# Nanobody substitutions against a Streptomyces HPF/RaiA family protein

The nanobody covers the exposed face of a beta sheet on its target, an HPF/RaiA family ribosome-associated protein from Streptomyces. Leucine, valine and threonine side chains form a largely nonpolar patch there, bordered by charged residues, a loop and a helix.

Target sequence: MTSDKAQATPTVRLRSDGPVDKDTLDYARAKVDAVVSRPGLPAVTGEVRIVRAARHAEHPWLATADLRVGGHQVVVLAEEATGREVVDKLQDRLRRQTDKAAHAWDDGHRAAAPPWRGGRQSA

Starting nanobody: DVQLVESGGGLVQAGGSLRLSCAASGFTSSIIIMYWGRQAPGKGREWVSGIVLTNDYTAYASSVKGRFTISRDNAKNTLYLQMNNLKPEDTALYYCARSNNIFGWFKETEYTHWGQGTQVTVSS

This is the structural model for those sequences.
Amino acid sequence: MTSDKAQATPTVRLRSDGPVDKDTLDYARAKVDAVVSRPGLPAVTGEVRIVRAARHAEHPWLATADLRVGGHQVVVLAEEATGREVVDKLQDRLRRQTDKAAHAWDDGHRAAAPPWRGGRQSA
Amino acid sequence: DVQLVESGGGLVQAGGSLRLSCAASGFTSSIIIMYWGRQAPGKGREWVSGIVLTNDYTAYASSVKGRFTISRDNAKNTLYLQMNNLKPEDTALYYCARSNNIFGWFKETEYTHWGQGTQVTVSS
């Protein structure tokens, strides 16, 4: 009864670079929102970018995300041949990584140590 | 800040192997991505391989895929590039680089800090 009003879901900004069509951007907006607005997640903030770059000729579509999930940083990257595929892959990876961050948030509300210290867990 | 020191370059015959190292020191907790680039004489910089340090996502330029492997040792704050089946066209100054922002993956010049490089020379 209180789910939508009780959830503070900070804005996740969506941006693009290169010739990214409106349909792909609208699809990305919907897919990202479906992940970050799920009930039970802590507040999610940050930015997603959809990029069409010549550097990756076989996989010219790039999606990147840098989010905070309850203070836990979530970083995702996907590279695919089409806009739809890259957005689908982004969504799948975001879901997995936000689930991991939500578990870490529940365990103590501390950000995980950066990977350079990766074999050690924060106490 | 962060200091990056590359090593492991040298002269090797075609078909041979080398492993490059990049030792990172200083404020390394801020690093989101690391990658290897290279620059041959008279040419621009070429992105070779990258790794996202938070989840070990890796990618390779098509010219090196299947021959080069990027990896890291968390305990030593060290990035590696294992280069196998080397070709004369792999001759270049190899440098490691880092960014504190994932968006440096496609805007290399905006958020990237570079090491000084290690020379790799592949003789035919």
């Amino acid at each position: 009864m209180t789910s939508d009003k009780a959830q503070a879901t900070p804005t996740v900004r969506l941006r693009s670079d290169g010739p990214v069509d409106k349909d792909t951007l609208d699809y990305a907006r919907a897919k990202v929102d479906a992940v970050v607005s799920r009930p039970g997640l802590p507040a999610v903030t940050g930015e997603v970018r959809i990029v069409r770059a010549a550097r990756h000729a076989e996989h010219p579509w790039l999606a990147t995300a840098d989010l905070r999930v309850g203070g836990h940083q979530v970083v995702v990257l996907a590279e695919e041949a089409t806009g739809r595929e890259v957005v689908d892959k982004l969504q799948d990876r975001l879901r997995r990584q936000t689930d991991k961050a939500a578990h870490a948030w529940d365990d103590g509300h501390r950000a995980a140590a950066p990977p350079w210290r990766g074999g050690r867990q924060s106490a | 800040d962060v200091q990056l020191v590359e090593s492991g370059g040298g002269l090797v015959q075609a078909g041979g192997s080398l492993r490059l190292s990049c030792a990172a020191s200083g404020f390394t907790s801020s690093i989101i991505i690391m990658y290897w680039g290279r620059q041959a004489p008279g040419k621009g910089r070429e992105w070779v391989s990258g790794i996202v340090l938070t989840n070990d996502y890796t990618a390779y330029a098509s010219s090196v895929k299947g021959r080069f492997t990027i990896s890291r040792d968390n305990a030593k704050n060290t990035l590696y590039l294992q280069m196998n089946n080397l070709k004369p066209e792999d001759t270049a100054l190899y440098y490691c680089a880092r960014s504190n922002n994932i968006f440096g993956w496609f805007k290399e010049t905006e958020y990237t800090h570079w090491g000084q490089g290690t020379q790799v020379t592949v003789s035919s």

Every structure here is a prediction, and every outcome is inferred from those structures rather than measured. Residues are numbered sequentially along each chain, without an antibody numbering scheme. Target residues are always identified as such; all others belong to the binder.

## Variant 1: Y57D and I102V

In the starting design, Y57 in CDR2 lies against target L77 and R93 and hydrogen bonds to target E79. I102 in CDR3 covers target T64, V75 and L77.

The pair is expected to help, and it becomes the running best. The binder shifts, D57 forms a salt bridge with target R93, and V102 keeps only target V75, which I33 and V52 now also touch. Pairing an acid with the helix's arginine plausibly explains the gain, though neither substitution is tested alone.

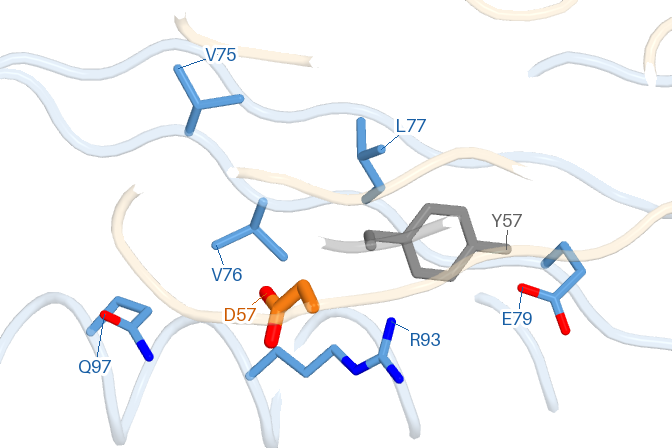
Y57D, with the old side chain in gray, the new one in orange, and target residues including L77, E79 and R93 in blue. The close-ups each come from a single predicted structure, whose polar contacts are dashed; the discussion ignores those that don't recur across predictions.

## Variant 2: S29Q, I31F, D57F and W105I

In CDR1, S29 grazes target W116 and R117, and I31 rests on that tryptophan. D57 pairs with target R93, while W105 covers target L62, T64 and L77 and hydrogen bonds to the threonine.

The predicted loss is large, and no reliable complex emerges. Phenylalanine cannot keep the salt bridge, nor isoleucine the side-chain hydrogen bond, so either may contribute.

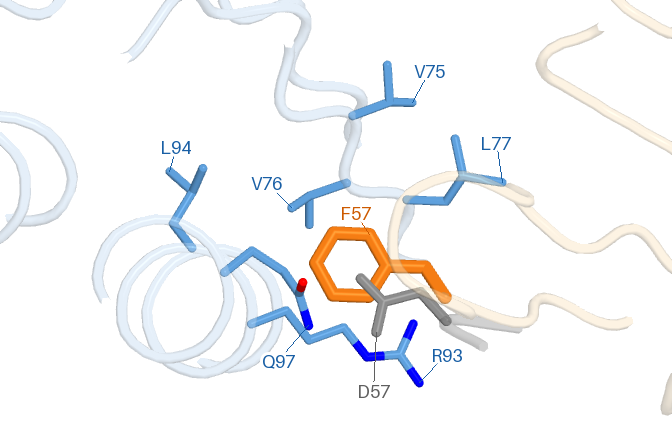
D57F laid onto the earlier pose, near target L77, R93 and Q97.

## Variant 3: L53V, W105L and F106G

L53 in CDR2 touches target P115 and W116. In CDR3, W105 spans target L62, T64 and L77, and F106 meets target V51 and L62.

Shrinking all three brings a predicted gain and a new running best. L105 retains target L62, while V53 and G106 make no lasting contact. The pose moves, bringing K65 to target E79 and V102 to target T64, and giving up contacts with the target's C-terminal stretch. Less bulk may let the binder sit better on the sheet.

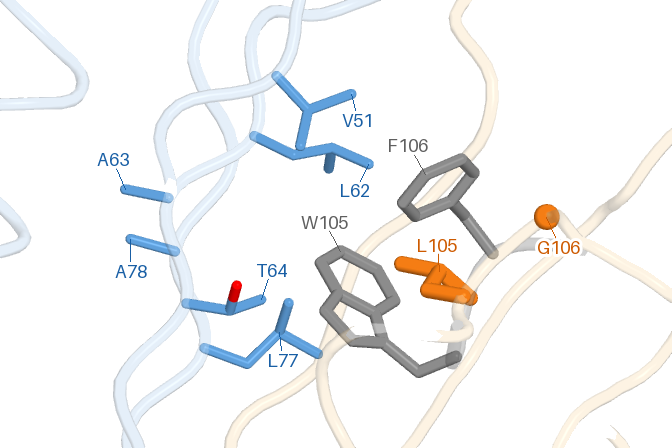
W105L and F106G beside target V51, L62, T64 and L77.

## Variant 4: V52I, V53T, T54V and K107G

V52 in CDR2 sits on target V75 and L77. V53 and T54 have no steady partner, and K107 in CDR3 lies near the like-charged target R49.

These substitutions are expected to hurt badly, leaving the binder's placement uncertain. Isoleucine might crowd the nonpolar patch, or glycine might loosen CDR3.

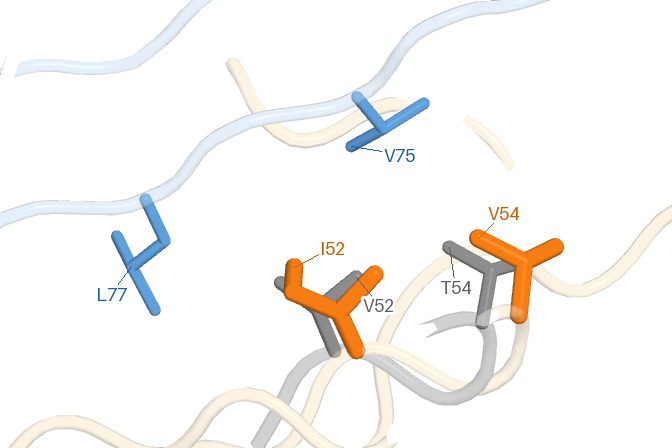
V52I and T54V with target V75 and L77.

## Variant 5: I32Y, I33F and D57T

In CDR1, I32 contacts target V75 and I33 just reaches target L77. Besides its salt bridge, D57 now touches target L77 and hydrogen bonds to its backbone.

A large predicted loss follows, with no dependable pose. Threonine lacks the charge to pair with target R93, and two aromatic rings may be too bulky for CDR1.

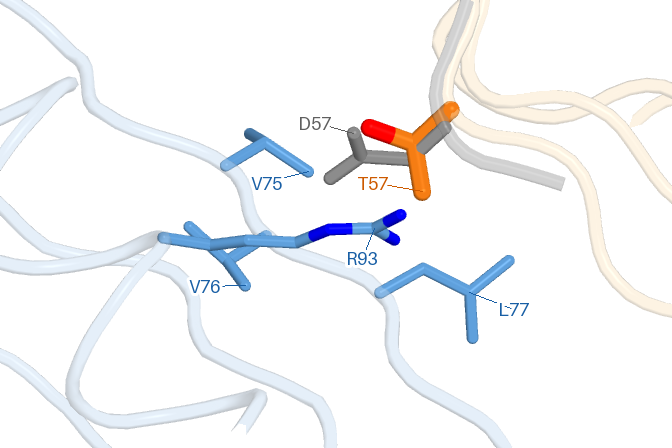
D57T superimposed on the earlier pose, beside target L77 and R93.

## Variant 6: G50S, N55H, D57K and F103N

G50 skims target L77, N55 hydrogen bonds to the backbone of target V75, and D57 pairs with target R93. F103 in CDR3 spreads across target E47, R49, T64, A65 and D66.

The set is expected to hurt severely, and the complex cannot be modelled confidently. Lysine probably repels the arginine, and asparagine is unlikely to replace the ring's broad contact.

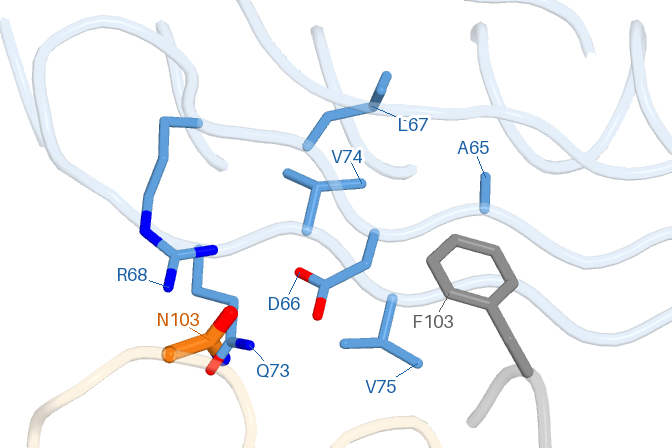
F103N placed on the earlier pose, near target A65, D66 and V75.

## Variant 7: I33R, A59Y and L105V

I33 lies at the edge of target L77, A59 in CDR2 fits against target L77 and E79, and L105 meets target L62.

The result is a heavy predicted loss without a trustworthy pose. A charge beside the nonpolar patch and a large ring in alanine's place are both possible causes.

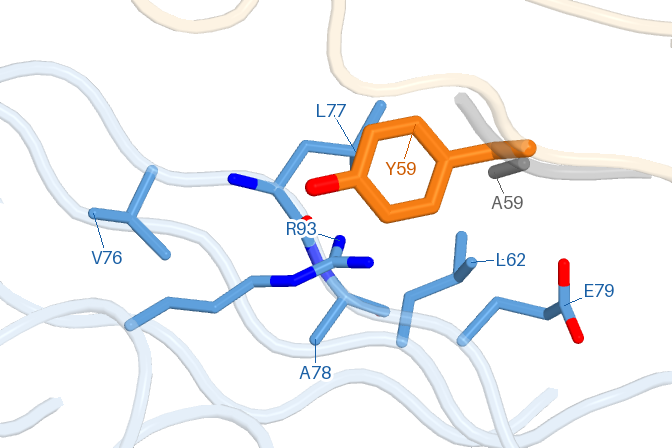
A59Y overlaid on the earlier pose, with target L77, E79 and R93.

## Variant 8: T58L and A59Y

T58 makes only glancing contact with target L77, E79 and R93, while A59 rests on the first two.

Enlarging both is expected to hurt greatly. L58 finds no steady partner, and Y59 contacts target L77 and R93 in a shifted pose. D57 gains a hydrogen bond to target Q97, but both it and V52 lose target L77. The added bulk appears to push CDR2 out of its position along the strand.

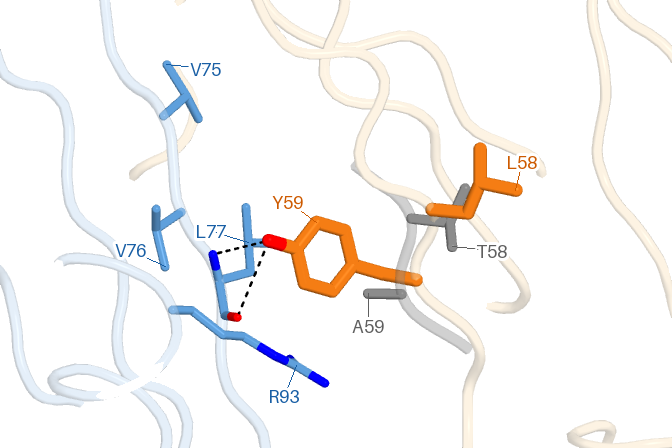
A59Y and T58L near target L77 and R93, with the old binder laid onto the new pose.

## Variant 9: G50V, D57V and F103K

G50 is just within reach of target L77, D57 engages target L77 and R93, and F103 lies over the sheet around target R49 and D66.

The predicted loss is again large, with no convincing complex. Valine cannot make aspartate's polar bonds, and lysine may be a poor substitute for a flat ring, even with acids nearby.

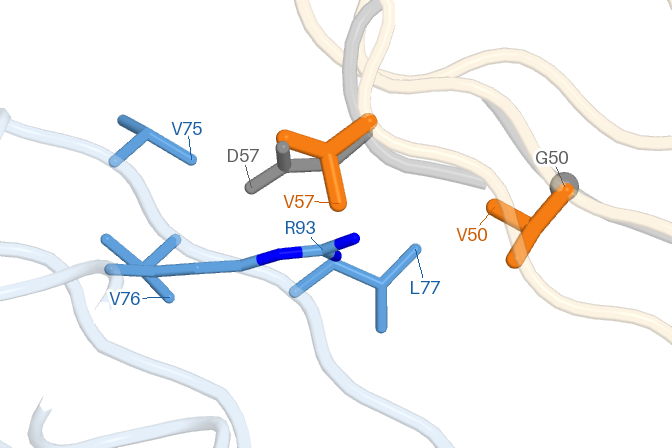
D57V and G50V set on the earlier pose, near target V75, L77 and R93.

## Variant 10: D57Y, K107G and E108P

D57 bonds to target L77 and R93, K107 sits close to target R49, and E108 has no regular contact.

Together the substitutions are expected to hurt sharply, and the pose is unresolved. Tyrosine fits position 57 in the starting design, but the shifted interface may now rely on aspartate. Glycine and proline could also reshape CDR3.

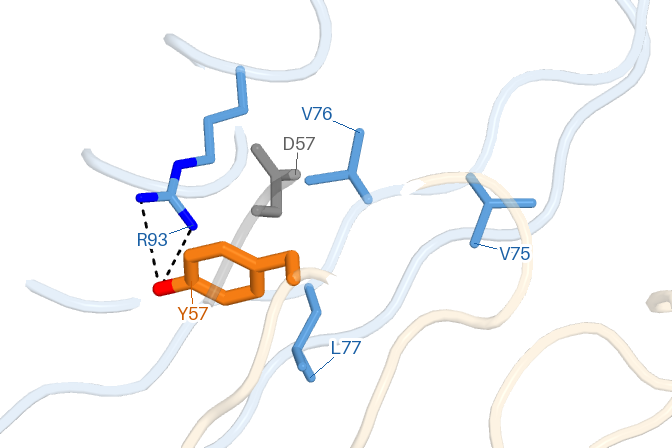
D57Y beside target V75, L77 and R93.

## Variant 11: D57Y, T58K, L105F and K107E

D57 holds target L77 and R93, which T58 only brushes. L105 touches target L62, and K107 neighbors target R49.

This variant carries a large predicted loss and yields no reliable placement. Any attraction between E107 and target R49 seems outweighed, perhaps by removing an acid and adding a lysine near target R93.

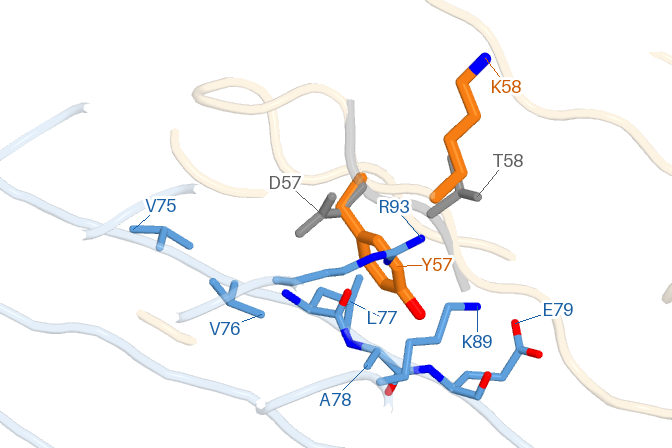
D57Y and T58K laid onto the earlier pose, near target L77, E79 and R93.

## Variant 12: I32L and I33D

I32 leans on target V75, and I33 makes marginal contact with target L77.

Changing the two is expected to hurt substantially, with no well-defined complex. Aspartate may be costly to shield from water here, or the isoleucines may support the shape of CDR1. Their sparse contacts do not settle the cause.

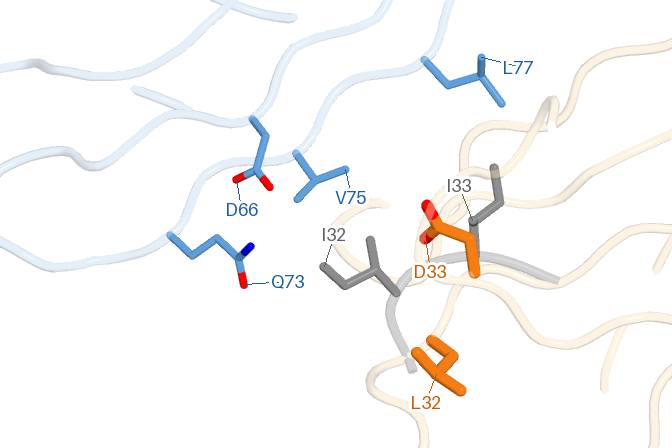
I32L and I33D superimposed on the earlier pose, with target V75 and L77.

## Variant 13: I32S, D57A, T58W and V102S

I32 and V102 share target V75, and V102 also touches target T64. D57 bonds to target L77 and R93, with T58 at the fringe.

The predicted loss is steep, and no credible pose remains. The serines probably leave the nonpolar patch poorly covered, while alanine removes both polar bonds of D57.

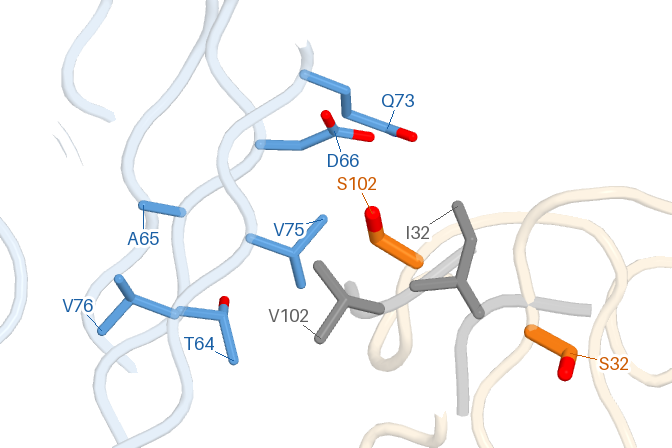
V102S and I32S overlaid on the earlier pose, near target T64, D66 and V75.

## Variant 14: K107G and Y111L

K107 puts a positive charge near target R49, while Y111, also in CDR3, has no steady target contact.

The pair is expected to hurt, though less than the preceding variant. Neither new residue engages the target, and L105 gains target L77. With a like-charge pairing removed, the contacts do not explain the loss; altered loop shape is one possibility.

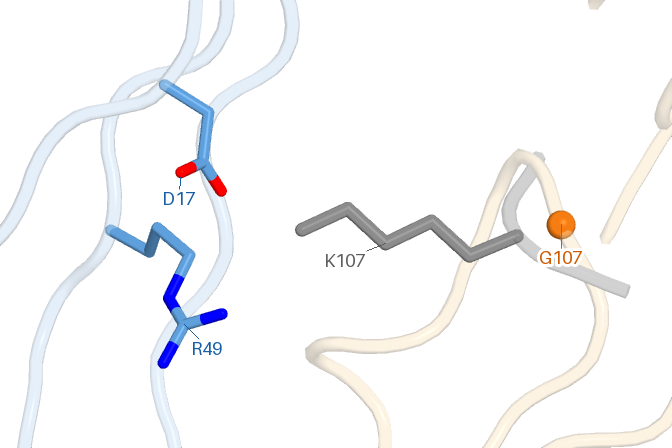
K107G with target D17 and R49.

## Variant 15: A59M and V102S

A59 abuts target L77 and E79, and V102 covers target T64 and V75.

A large predicted loss results. M59 adds target A78, and S102 hydrogen bonds to target D66 while leaving target T64. Other contacts appear too, but D57 loses its hold on target L77 and its salt bridge with target R93. The new contacts apparently cannot repay that disruption.

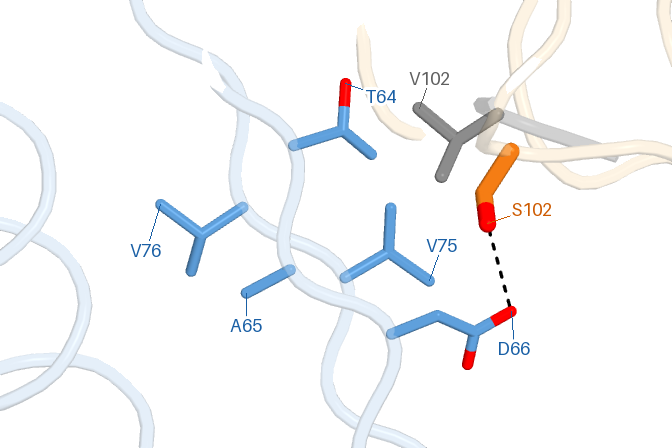
V102S beside target T64, D66 and V75.

## Variant 16: T54K, N101S, L105F and E108P

T54, N101 and E108 lack stable target contacts, and L105 rests on target L62.

The combination is expected to help, replacing variant 3 as the running best. K54 hydrogen bonds to the backbone of target Q73, F105 stays on target L62, and S101 and P108 have no steady partners. The added bond, the broader ring or a stiffer CDR3 could each contribute. Since E108P and L105F are tolerated here, suspicion in variants 10 and 11 falls more on the other substitutions, especially their shared D57Y.

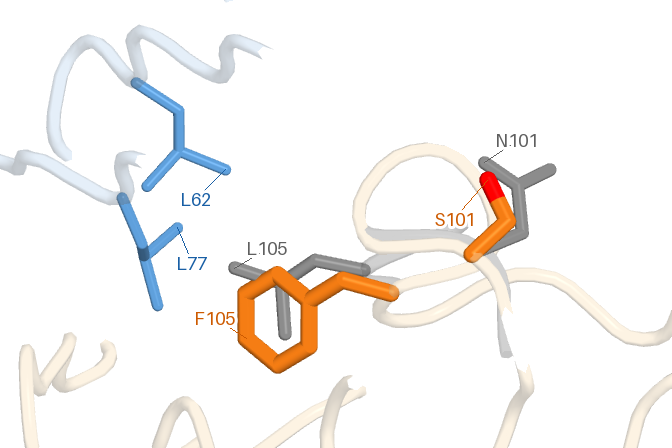
L105F and N101S with target L62 and L77.

## Variant 17: G50V and N55Q

G50 scarcely reaches target L77, and N55 hydrogen bonds to the backbone of target V75.

Enlarging them gives a predicted loss. V50 contacts target L77, and Q55 keeps the hydrogen bond while touching target Q97. In the framework, however, W47 loses target P60 and L62, and S62 loses its backbone pairing with target E58. Extra bulk in CDR2 may ease the framework away from those residues.

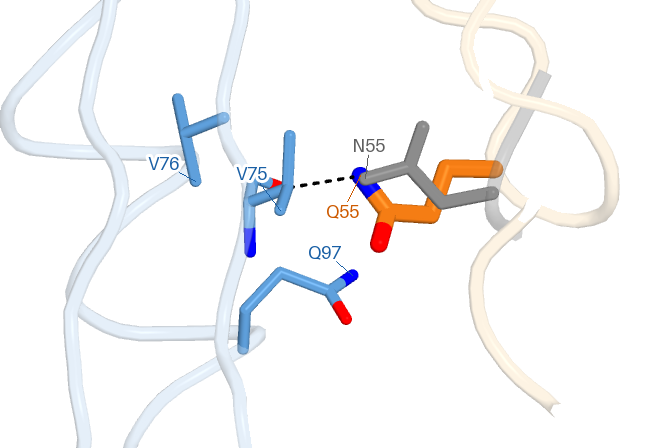
N55Q near target V75, V76 and Q97.

## Variant 18: I33V, F103L, F105Y and K107S

I33 grazes target L77, F103 spans target E47, R49, T64, A65 and D66, and F105 lies on target L62. In the running best, K107 forms a salt bridge with target D17 while remaining near target R49.

These substitutions are expected to hurt considerably. L103 keeps only target E47 and D66, Y105 adds target L77, and V33 and S107 have no steady contact. W47 leaves target P60 and L62, and D57 loses its bond to the target backbone. Reduced coverage at 103 and the missing salt bridge at 107 are likely contributors.

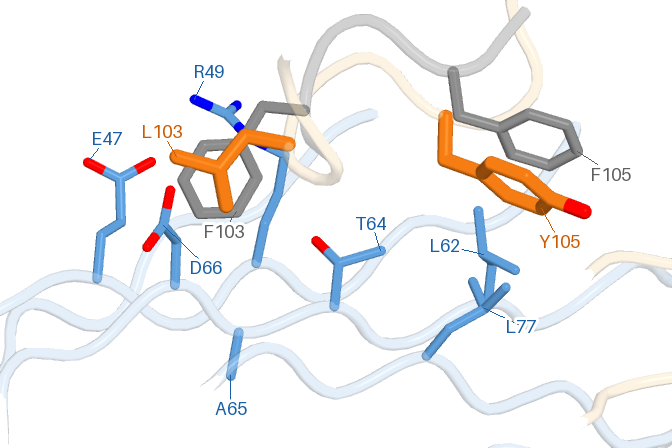
F103L and F105Y with target E47, R49, L62, D66 and L77.

## The final design: L53V, T54K, Y57D, N101S, I102V, W105F, F106G and E108P

Variant 16, built on variants 1 and 3, is the overall best. It has a confidently modelled interface and a large predicted gain over the start.

Final nanobody: DVQLVESGGGLVQAGGSLRLSCAASGFTSSIIIMYWGRQAPGKGREWVSGIVVKNDDTAYASSVKGRFTISRDNAKNTLYLQMNNLKPEDTALYYCARSNSVFGFGKPTEYTHWGQGTQVTVSS

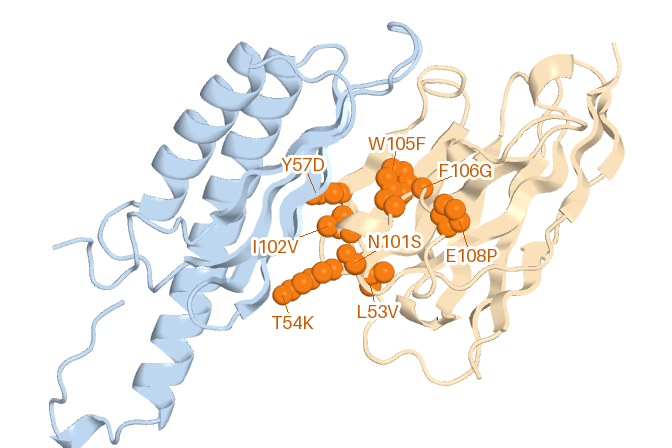
The final complex, with the target in pale blue, the binder in pale orange and side chains that differ from the start as orange spheres.

## What this target wants from a binder

The predictions favor a CDR2 that follows the target strand, with K54, N55 and D57 hydrogen bonding to the backbone of target Q73, V75 and L77, respectively. Aspartate at 57 also pairs with target R93. Every variant that replaces it shows a large predicted loss, though always alongside other substitutions. So do variants 8, 15 and 18, which keep the aspartate but lose its backbone bond.

Over the sheet, the models prefer compact nonpolar side chains: I32, V52 and V102 around target V75, and a small A59 against target L77 and E79. Phenylalanine at 103 supplies broad coverage, while leucine or phenylalanine at 105 suits target L62. Lysine at 107 appears worth keeping for target D17, despite the nearby arginine. The framework takes part as well, with W47 on target P60 and L62, S62 bonded to target E58, and Y60 and K65 engaging target E79.

The predictions disfavor combinations that enlarge positions 50 or 59, put a charge at 33, make 102 polar or remove the ring at 103. No substitution is tested singly, so these preferences remain inferences. Overall, they favor preserving the CDR2 bonds and framework contacts over adding a local contact at their expense.